The nanobody covered a patch of strands and adjoining loops on the transcription elongation factor GreAB from an unclassified Colwellia, a surface where a run of aspartates lay beside aromatic and aliphatic side chains. Every structure here was a prediction, and every statement about binding was inferred from those models without any measurement.

The target sequence, possibly a single domain of the protein, was: MMKKQIIINDILAHLSAELSAIKTAANNAHLAATDDQSVAETQYDTLAIEASYLAEGQSRRVHDIQQAKQAIERFIIYNFEERIPVSIGALVKITPEKGEDKWYFIAPAAGGFQGVLNRKPYTVITPNSPMAKALIGKSIDDDVALTIGTNKQYYLVSGIY

The starting nanobody, 124 residues long, was: QVQLVESGGGLVQAGGSLRLSCAASRRTVILFAMAWFRQAPGKEREFVAKINFRFDRTTYGDSVKGRFTISRDNAEYLVYLQMDSLKPEDTAVYYCAASDRPGGLRPADDYDYWGQGTQVTVSS

Co-folded model of the target and the binder:
């Protein structure tokens, strides 16, 4: 049985690191934007205006990451049994017709995060992503069709945890 | 269109075995799966087994797992259901079903094509 709490901890660590980096960037841009040392009213004023907009955008990004982190922190995880269909919180193994199995964790936030659990890479997806929409409601041994570019590809749901 | 023809039904004593066959005519469609369902009098159709042609994966209903085996002919859409250790509760009309679409393929509504059914009766 896989320990999904490790996945949650990895997601939270990722979000915390991103939040810290963005908060630092936002503070630096804010300090630059509030510097009213206007030596050349042309170039430096323009840079200060651009830094002010960047600081404002980084503050909104910080808020978005805080919301994502909160969603993950309050998210209750449990193990899925073989007969329980895929839903939010599932760790899903899919098997392509050719190639290696792929692993997806369906979470309320942090879509696109890629981690490793027990030497197996996984990708976090949110319920509104195309892959999650194809997987939600499926049971083990169900077929899934997904269009990638102009090609239709088929997968088997080979594990739900 | 796809036509499904079941065969192999009959009367058998409890503990016995029976083998059902289902042949699909296929002129214009590629099938993703074929399955067996059963319906006892007064009950809804029950999923028995399916075989997924793309992955050669078999799936069984809980009530038959370990006793029934679904298989196929290599060159045809010809599917078999080997039924061993039969019980009176297995008495039903058995239907072959097929789908030309991917999906969950366990609820009966997921299947596009159906046979007329073959009776299996297990006496005590």
């Amino acid at each position: 049985m896989m320990k999904k709490q490790i996945i949650i901890n990895d997601i939270l660590a990722h979000l915390s690191a991103e939040l810290s980096a963005i908060k630092t960037a936002a503070n630096n841009a804010h300090l630059a934007a509030t510097d009213d040392q206007s030596v050349a009213e042309t170039q430096y004023d323009t840079l200060a205006i651009e830094a002010s907009y960047l600081a404002e955008g980084q503050s909104r990004r910080v808020h978005d990451i805080q919301q994502a982190k909160q969603a993950i922190e309050r998210f209750i995880i449990y193990n899925f049994e073989e007969r329980i269909p895929v839903s939010i919180g599932a760790l899903v193994k899919i098997t392509p017709e050719k190639g290696e199995d792929k692993w997806y964790f369906i979470a309320p936030a942090a879509g696109g995060f890629q981690g490793v659990l027990n030497r197996k890479p996984y990708t976090v997806i949110t319920p509104n992503s195309p892959m999650a929409k194809a997987l939600i409601g499926k049971s083990i041994d169900d077929d899934v069709a997904l269009t990638i570019g102009t090609n239709k590809q088929y997968y088997l749901v080979s594990g739900i945890y | 269109q796809v036509q499904l023809v079941e065969s192999g039904g009959g009367l058998v004593q409890a503990g016995g075995s029976l083998r059902l066959s289902c042949a699909a005519s296929r002129r214009t469609v590629i099938l993703f799966a074929m399955a067996w369902f059963r319906q006892a009098p007064g009950k809804e159709r029950e999923f028995v087994a399916k075989i997924n042609f793309r992955f050669d994966r078999t799936t069984y209903g809980d009530s038959v797992k370990g006793r029934f085996t679904i298989s196929r002919d290599n060159a045809e859409y010809l599917v078999y259901l080997q039924m061993d250790s039969l019980k009176p509760e297995d008495t039903a009309v058995y239907y072959c079903a097929a789908s030309d679409r991917p999906g969950g393929l366990r609820p009966a509504d997921d299947y596009d094509y159906w046979g007329q059914g073959t009776q299996v009766t297990v006496s005590s």

Numbering runs sequentially along each chain and follows no antibody scheme. At the start, the binder's K50, N52, R57 and T59 in CDR2 engaged the target's D141 and D143, while R54 and F55 reached toward the target's E97 and the strand from Y154 to L156. The binder's F32 in CDR1 and P102 in CDR3 also lay against Y154. Its G103 made a backbone hydrogen bond with D143, and its framework D62 paired with the target's R83. Each round mutated the working design, meaning the best one so far, and was judged against it. All mutations were in the binder.

The first round tried R57K in CDR2, and computed binding stayed about level. The arginine had rested against the target's D141 and L156 and formed a salt bridge with D141. Lysine kept both contacts but lost the bridge, suggesting that this ion pair contributed little. The working design kept its arginine.

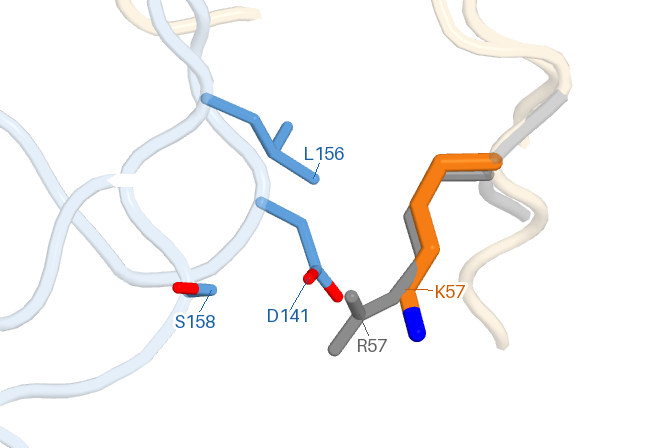
R57K beside the target's D141, L156 and S158, with the old side chain in gray, the new one in orange and target residues in blue. The close-ups each come from a single predicted structure, whose polar contacts are dashed; the description keeps to bonds found in a majority of the models.

F55G, also in CDR2, was predicted to impair binding. The phenylalanine ring had lain across the target's T95, E97, Y155 and L156, and without it the nanobody could not be placed reliably. Glycine presumably left that surface uncovered and loosened the loop as well.

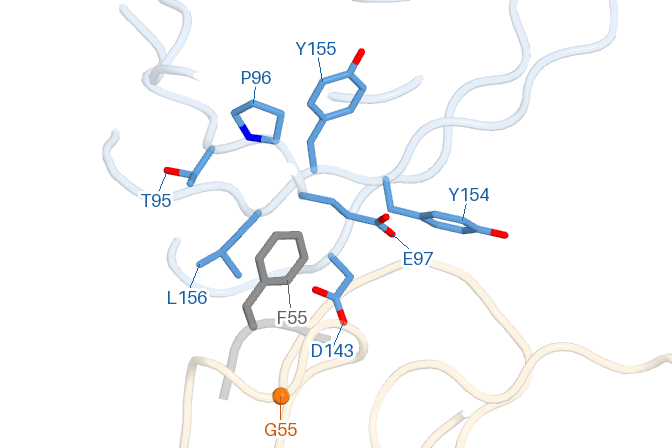
F55G with the target's T95, P96, E97, D143 and Y154 to L156.

With G104K in CDR3, computed binding went up. Glycine had only grazed the target's D142, whereas lysine lay along both D142 and K138, and the binder's neighbouring L105 gained a backbone hydrogen bond to D142. A long, positively charged side chain plausibly suited this spot by adding contact area next to an aspartate, although no salt bridge appeared. K104 entered the working design.

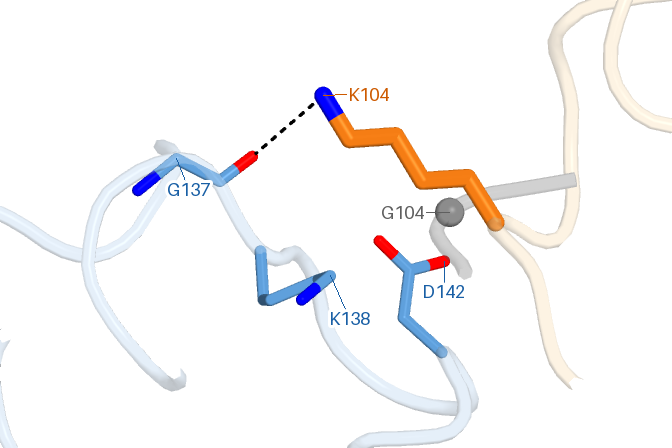
G104K near the target's G137, K138 and D142.

Round four, F55W, sent computed binding down. In the working design, phenylalanine now touched the target's E97, Y154, Y155 and L156, but the tryptophan variant gave no dependable complex. The larger indole may not have fitted the space that a phenyl ring filled.

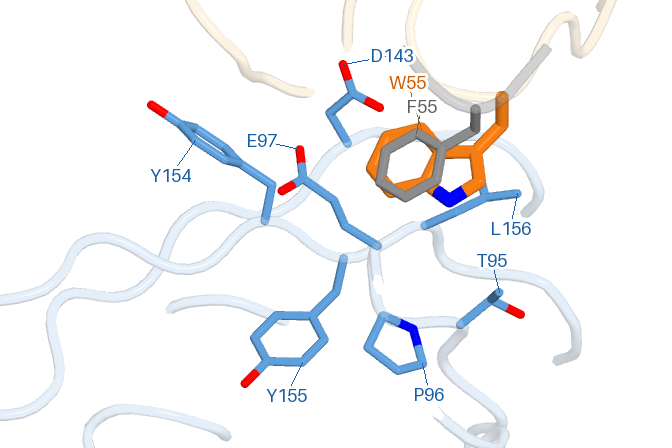
F55W among the target's T95, P96, E97, D143 and Y154 to L156.

N52Y in CDR2 was predicted to impair binding severely. Asparagine had hydrogen-bonded to the target's D143, and with tyrosine the binding mode became uncertain. A bulky ring was probably a poor substitute for a short amide so near the aspartates.

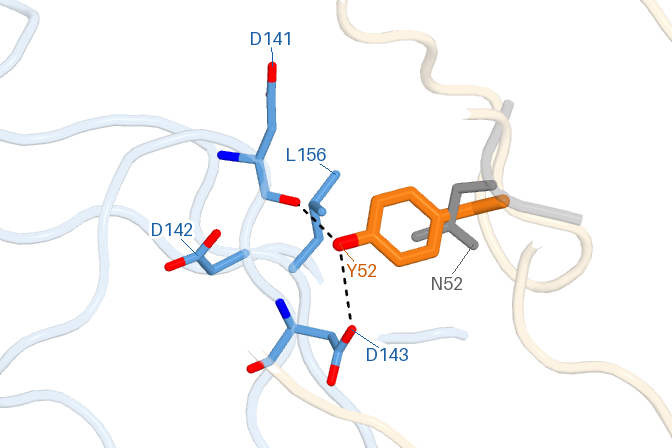
N52Y facing the target's D141, D142, D143 and L156.

Next came R54N in CDR2, and computed binding fell steeply. Arginine had made a salt bridge with the target's E97 while lying against Y154. The variant had no trustworthy placement, but a short, neutral asparagine would be expected to supply neither the charge nor the reach.

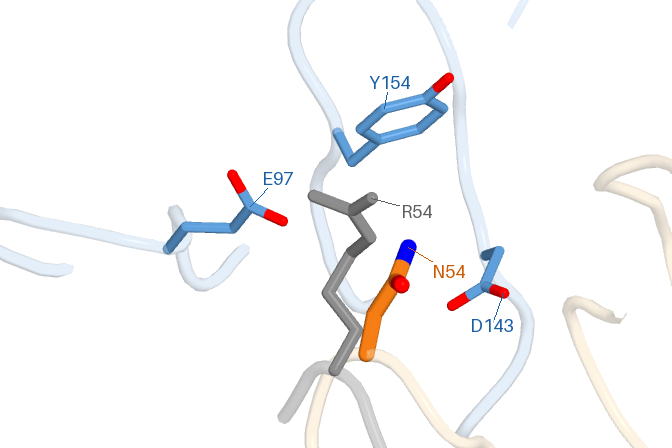
R54N with the target's E97, D143 and Y154.

N52R lowered computed binding. In place of asparagine's hydrogen bond to the target's D143, arginine formed salt bridges with D141 and D143, bonded to the D141 backbone and touched L156. The binder's K50 also gained a salt bridge with D141. However, the binder's R57 lost its own bridge to D141, K104 left the target's K138, and L105 lost its backbone bond to D142. Together with the tyrosine result, this suggested that a large residue at 52 disturbed the surrounding fit, even when its charge was complementary.

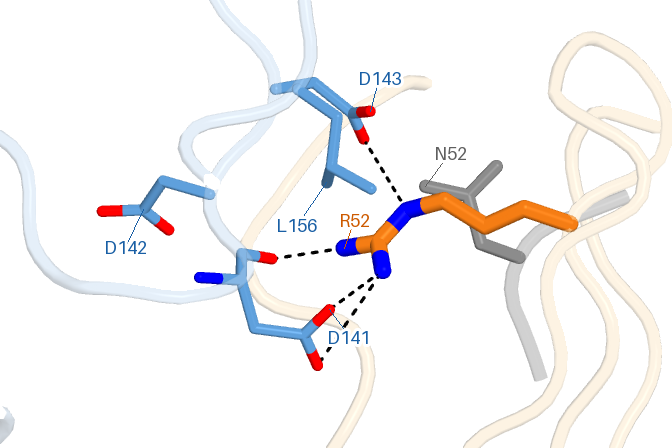
N52R alongside the target's D141, D142, D143 and L156.

In round eight, G103L in CDR3 was predicted to weaken binding greatly. The glycine backbone had hydrogen-bonded to the backbone of the target's D143, and the leucine variant found no convincing position. Glycine can adopt conformations that other residues resist, and the loop may have needed one to present that bond.

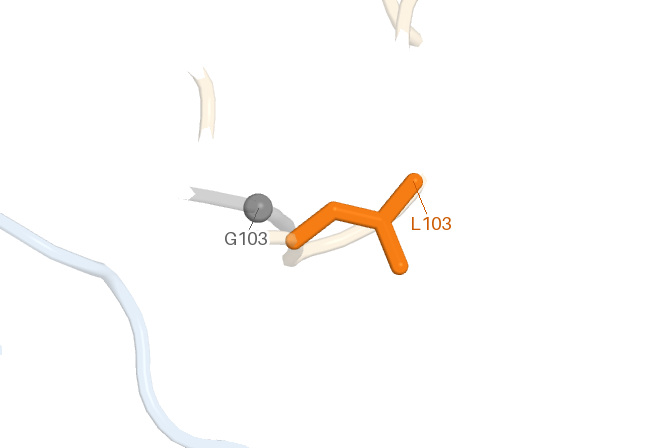
G103L, with no target residue near enough to be drawn.

Computed binding dropped sharply with F55Y. Tyrosine added only a hydroxyl to the ring that had contacted the target's E97 and Y154 to L156, yet the complex could no longer be modelled with confidence. With glycine and tryptophan also disfavoured, the site seemed to require a close match in size and a nonpolar ring edge.

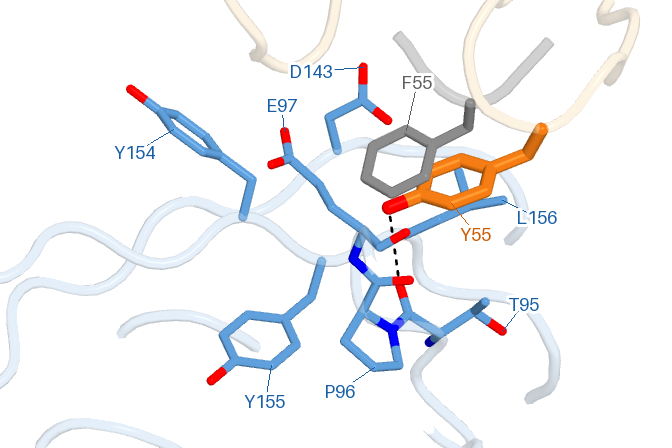
F55Y set against the target's T95, P96, E97, D143 and Y154 to L156.

Round ten repeated F55G, now with K104 present, and computed binding went far down. The ring that had met the target's E97 and Y154 to L156 was gone, and again no reliable arrangement emerged. The added CDR3 contacts evidently could not make up for it.

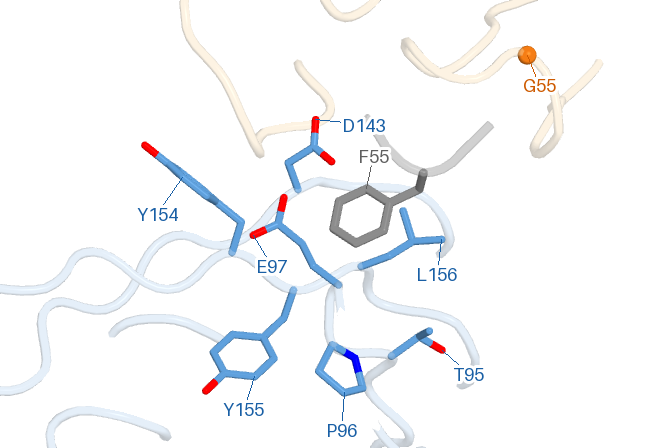
F55G laid onto the earlier design's pose, with the target's T95, P96, E97, D143 and Y154 to L156.

P102H in CDR3 was predicted to impair binding. Proline had nestled against the target's D143, A145 and Y154, while histidine left the docking uncertain. The compact proline ring probably both fitted that surface and restrained the backbone just before the binder's G103.

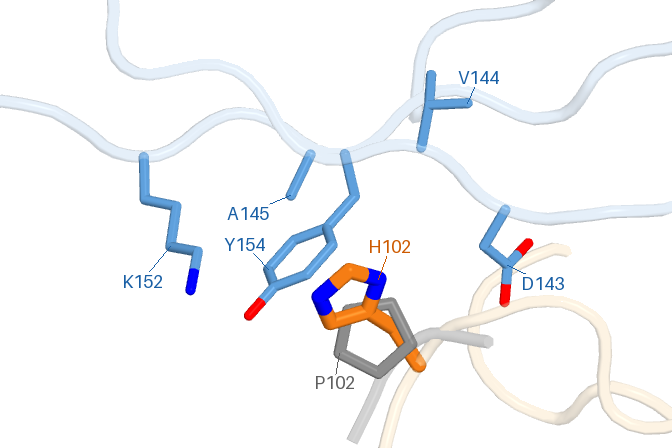
P102H near the target's D143, V144, A145, K152 and Y154.

R106D in CDR3 brought a large fall in computed binding. The arginine had sat near the target's R83, so reversing its charge might have been expected to relieve repulsion, but the variant had no well-defined binding mode. The contacts did not explain this. One possibility was that aspartate was unwelcome near such an acidic patch.

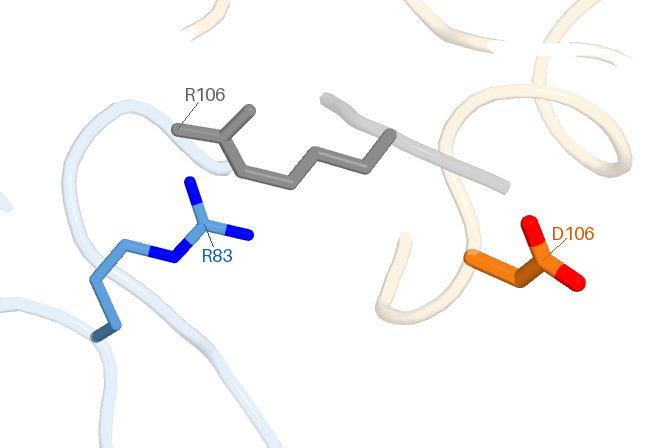
R106D laid onto the earlier design's pose, with the target's R83.

For L105A in CDR3, computed binding rose substantially. Alanine touched the target's D141 and made the backbone hydrogen bond to D142 just as leucine had, so the contacts offered no explanation. Shedding hydrophobic bulk beside the aspartates may have let the loop settle more easily. A105 was carried forward.

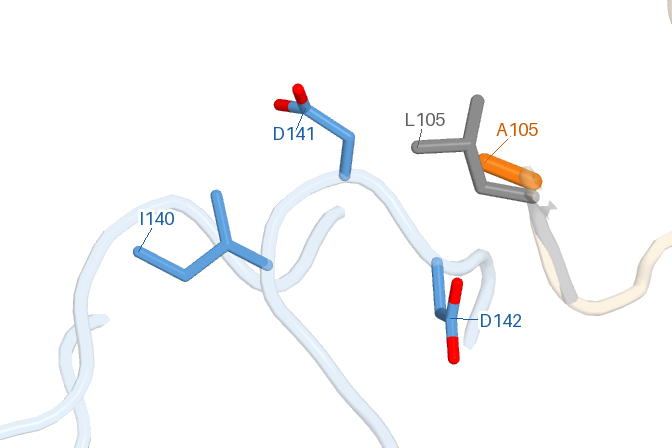
L105A next to the target's I140, D141 and D142.

Round fourteen, T28G in CDR1, left computed binding essentially unchanged. Neither threonine nor glycine made a consistent contact with the target, and the working design kept T28.

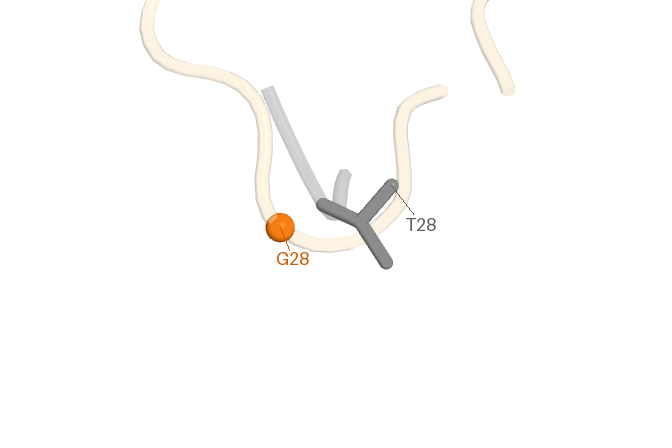
T28G, with no target residue within drawing range.

The reversion K104G was predicted to impair binding heavily. Lysine had by now been hydrogen-bonding to the backbone of the target's G137 as well as contacting K138 and D142, whereas glycine merely brushed D142. The binder's K50 also traded a salt bridge with D143 for a hydrogen bond to the D141 backbone. Lysine was thus preferred to glycine with either leucine or alanine at 105.

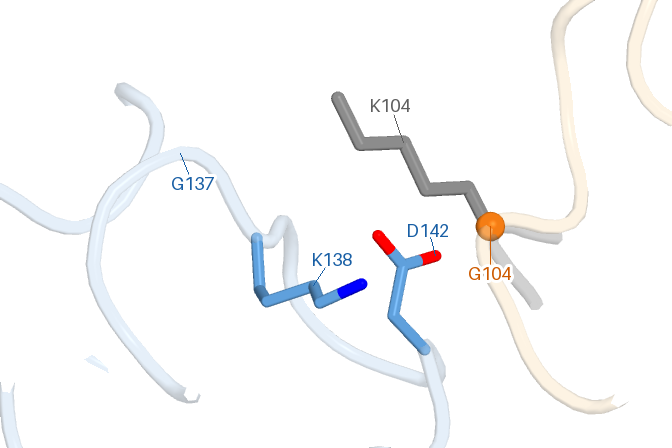
K104G with the target's G137, K138 and D142.

R57K, tried again on the current working design, made no appreciable difference to computed binding. This time arginine touched only the target's L156, and lysine added contact and a salt bridge with D141. The bridge had now been both lost and gained without consequence, reinforcing the impression that it mattered little. Arginine stayed.

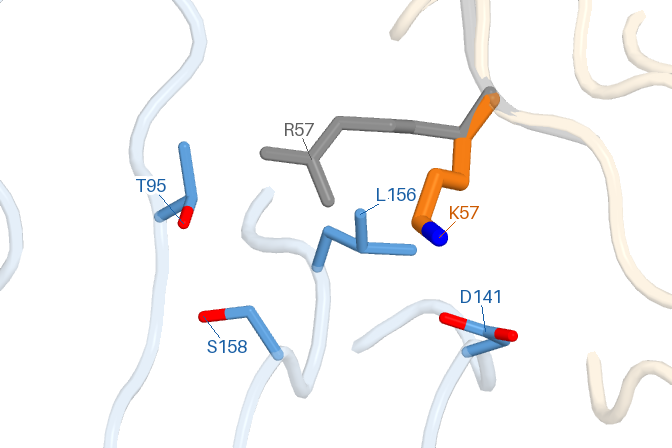
R57K beside the target's T95, D141, L156 and S158.

With T59G in CDR2, computed binding went down. Threonine had leaned on the target's D141 and hydrogen-bonded to it, while glycine hardly reached it. The binder's K50 gained a bond to the D141 backbone and F55 picked up the target's P96, but these apparently did not replace a small hydroxyl well placed for the aspartate.

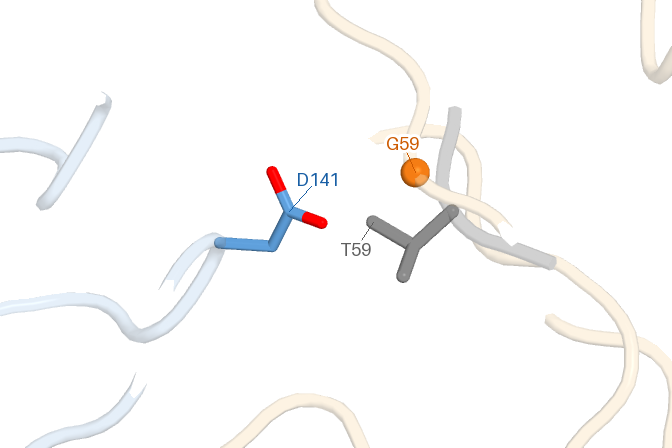
T59G opposite the target's D141.

Round eighteen combined F32E+R57K+T58L, which was predicted to improve binding. In CDR1, F32 had contacted the target's Y154, whereas glutamate sat near D143, a seemingly unfavourable pairing of negative charges. In CDR2, K57 kept the L156 contact and added contact and a salt bridge with D141, while position 58 only skimmed D141 as either threonine or leucine. Elsewhere, the binder's P102 gained the target's V144, K50 lost its bridge to D143, and A105 no longer rested against D141. These shifts gave no clear reason for the gain. R57K alone had been neutral and the other two were never tested separately, so no single mutation could be credited. All three were kept.

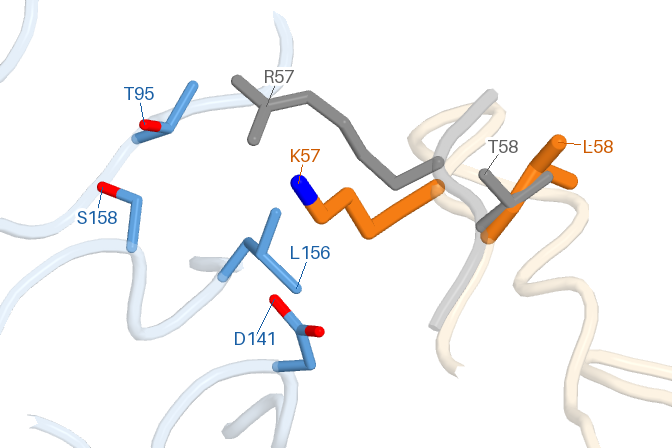
The R57K+T58L mutations with the target's T95, D141, L156 and S158.

That left F32E+R57K+T58L+G104K+L105A as the best design of the run, with a confidently modelled interface and computed binding far above that of the starting nanobody.

Its sequence was: QVQLVESGGGLVQAGGSLRLSCAASRRTVILEAMAWFRQAPGKEREFVAKINFRFDKLTYGDSVKGRFTISRDNAEYLVYLQMDSLKPEDTAVYYCAASDRPGKARPADDYDYWGQGTQVTVSS

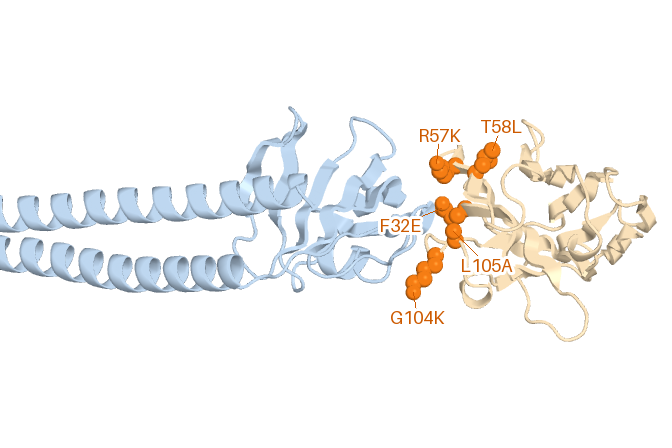
The final complex, with the target in pale blue, the binder in pale orange and the side chains that differ from the start as orange spheres.

The predictions favoured a binder that gripped two neighbouring parts of this target. Over the target's E97 and Y154 to L156, they called for phenylalanine at binder position 55 and a long, positive arginine at 54. Along the target's D141 to D143, they preferred compact hydrogen-bonding side chains at 52 and 59, together with a CDR3 backbone that could bond directly to the strand. That loop did best with proline at 102, glycine at 103, a lysine at 104 reaching toward the target's G137 and K138, and a small alanine at 105. It also retained R106, which in the final model bonded to the backbone of the target's I140. Position 57 accepted either arginine or lysine, and position 28 appeared indifferent to losing its side chain.

The models argued against bulk at 52, 102, 103 or 105, against glycine, tyrosine or tryptophan at 55, against shortening 54, 59 or 104, and against aspartate at 106. On this acidic surface, they favoured close fit and preserved backbone hydrogen bonds over simply adding salt bridges.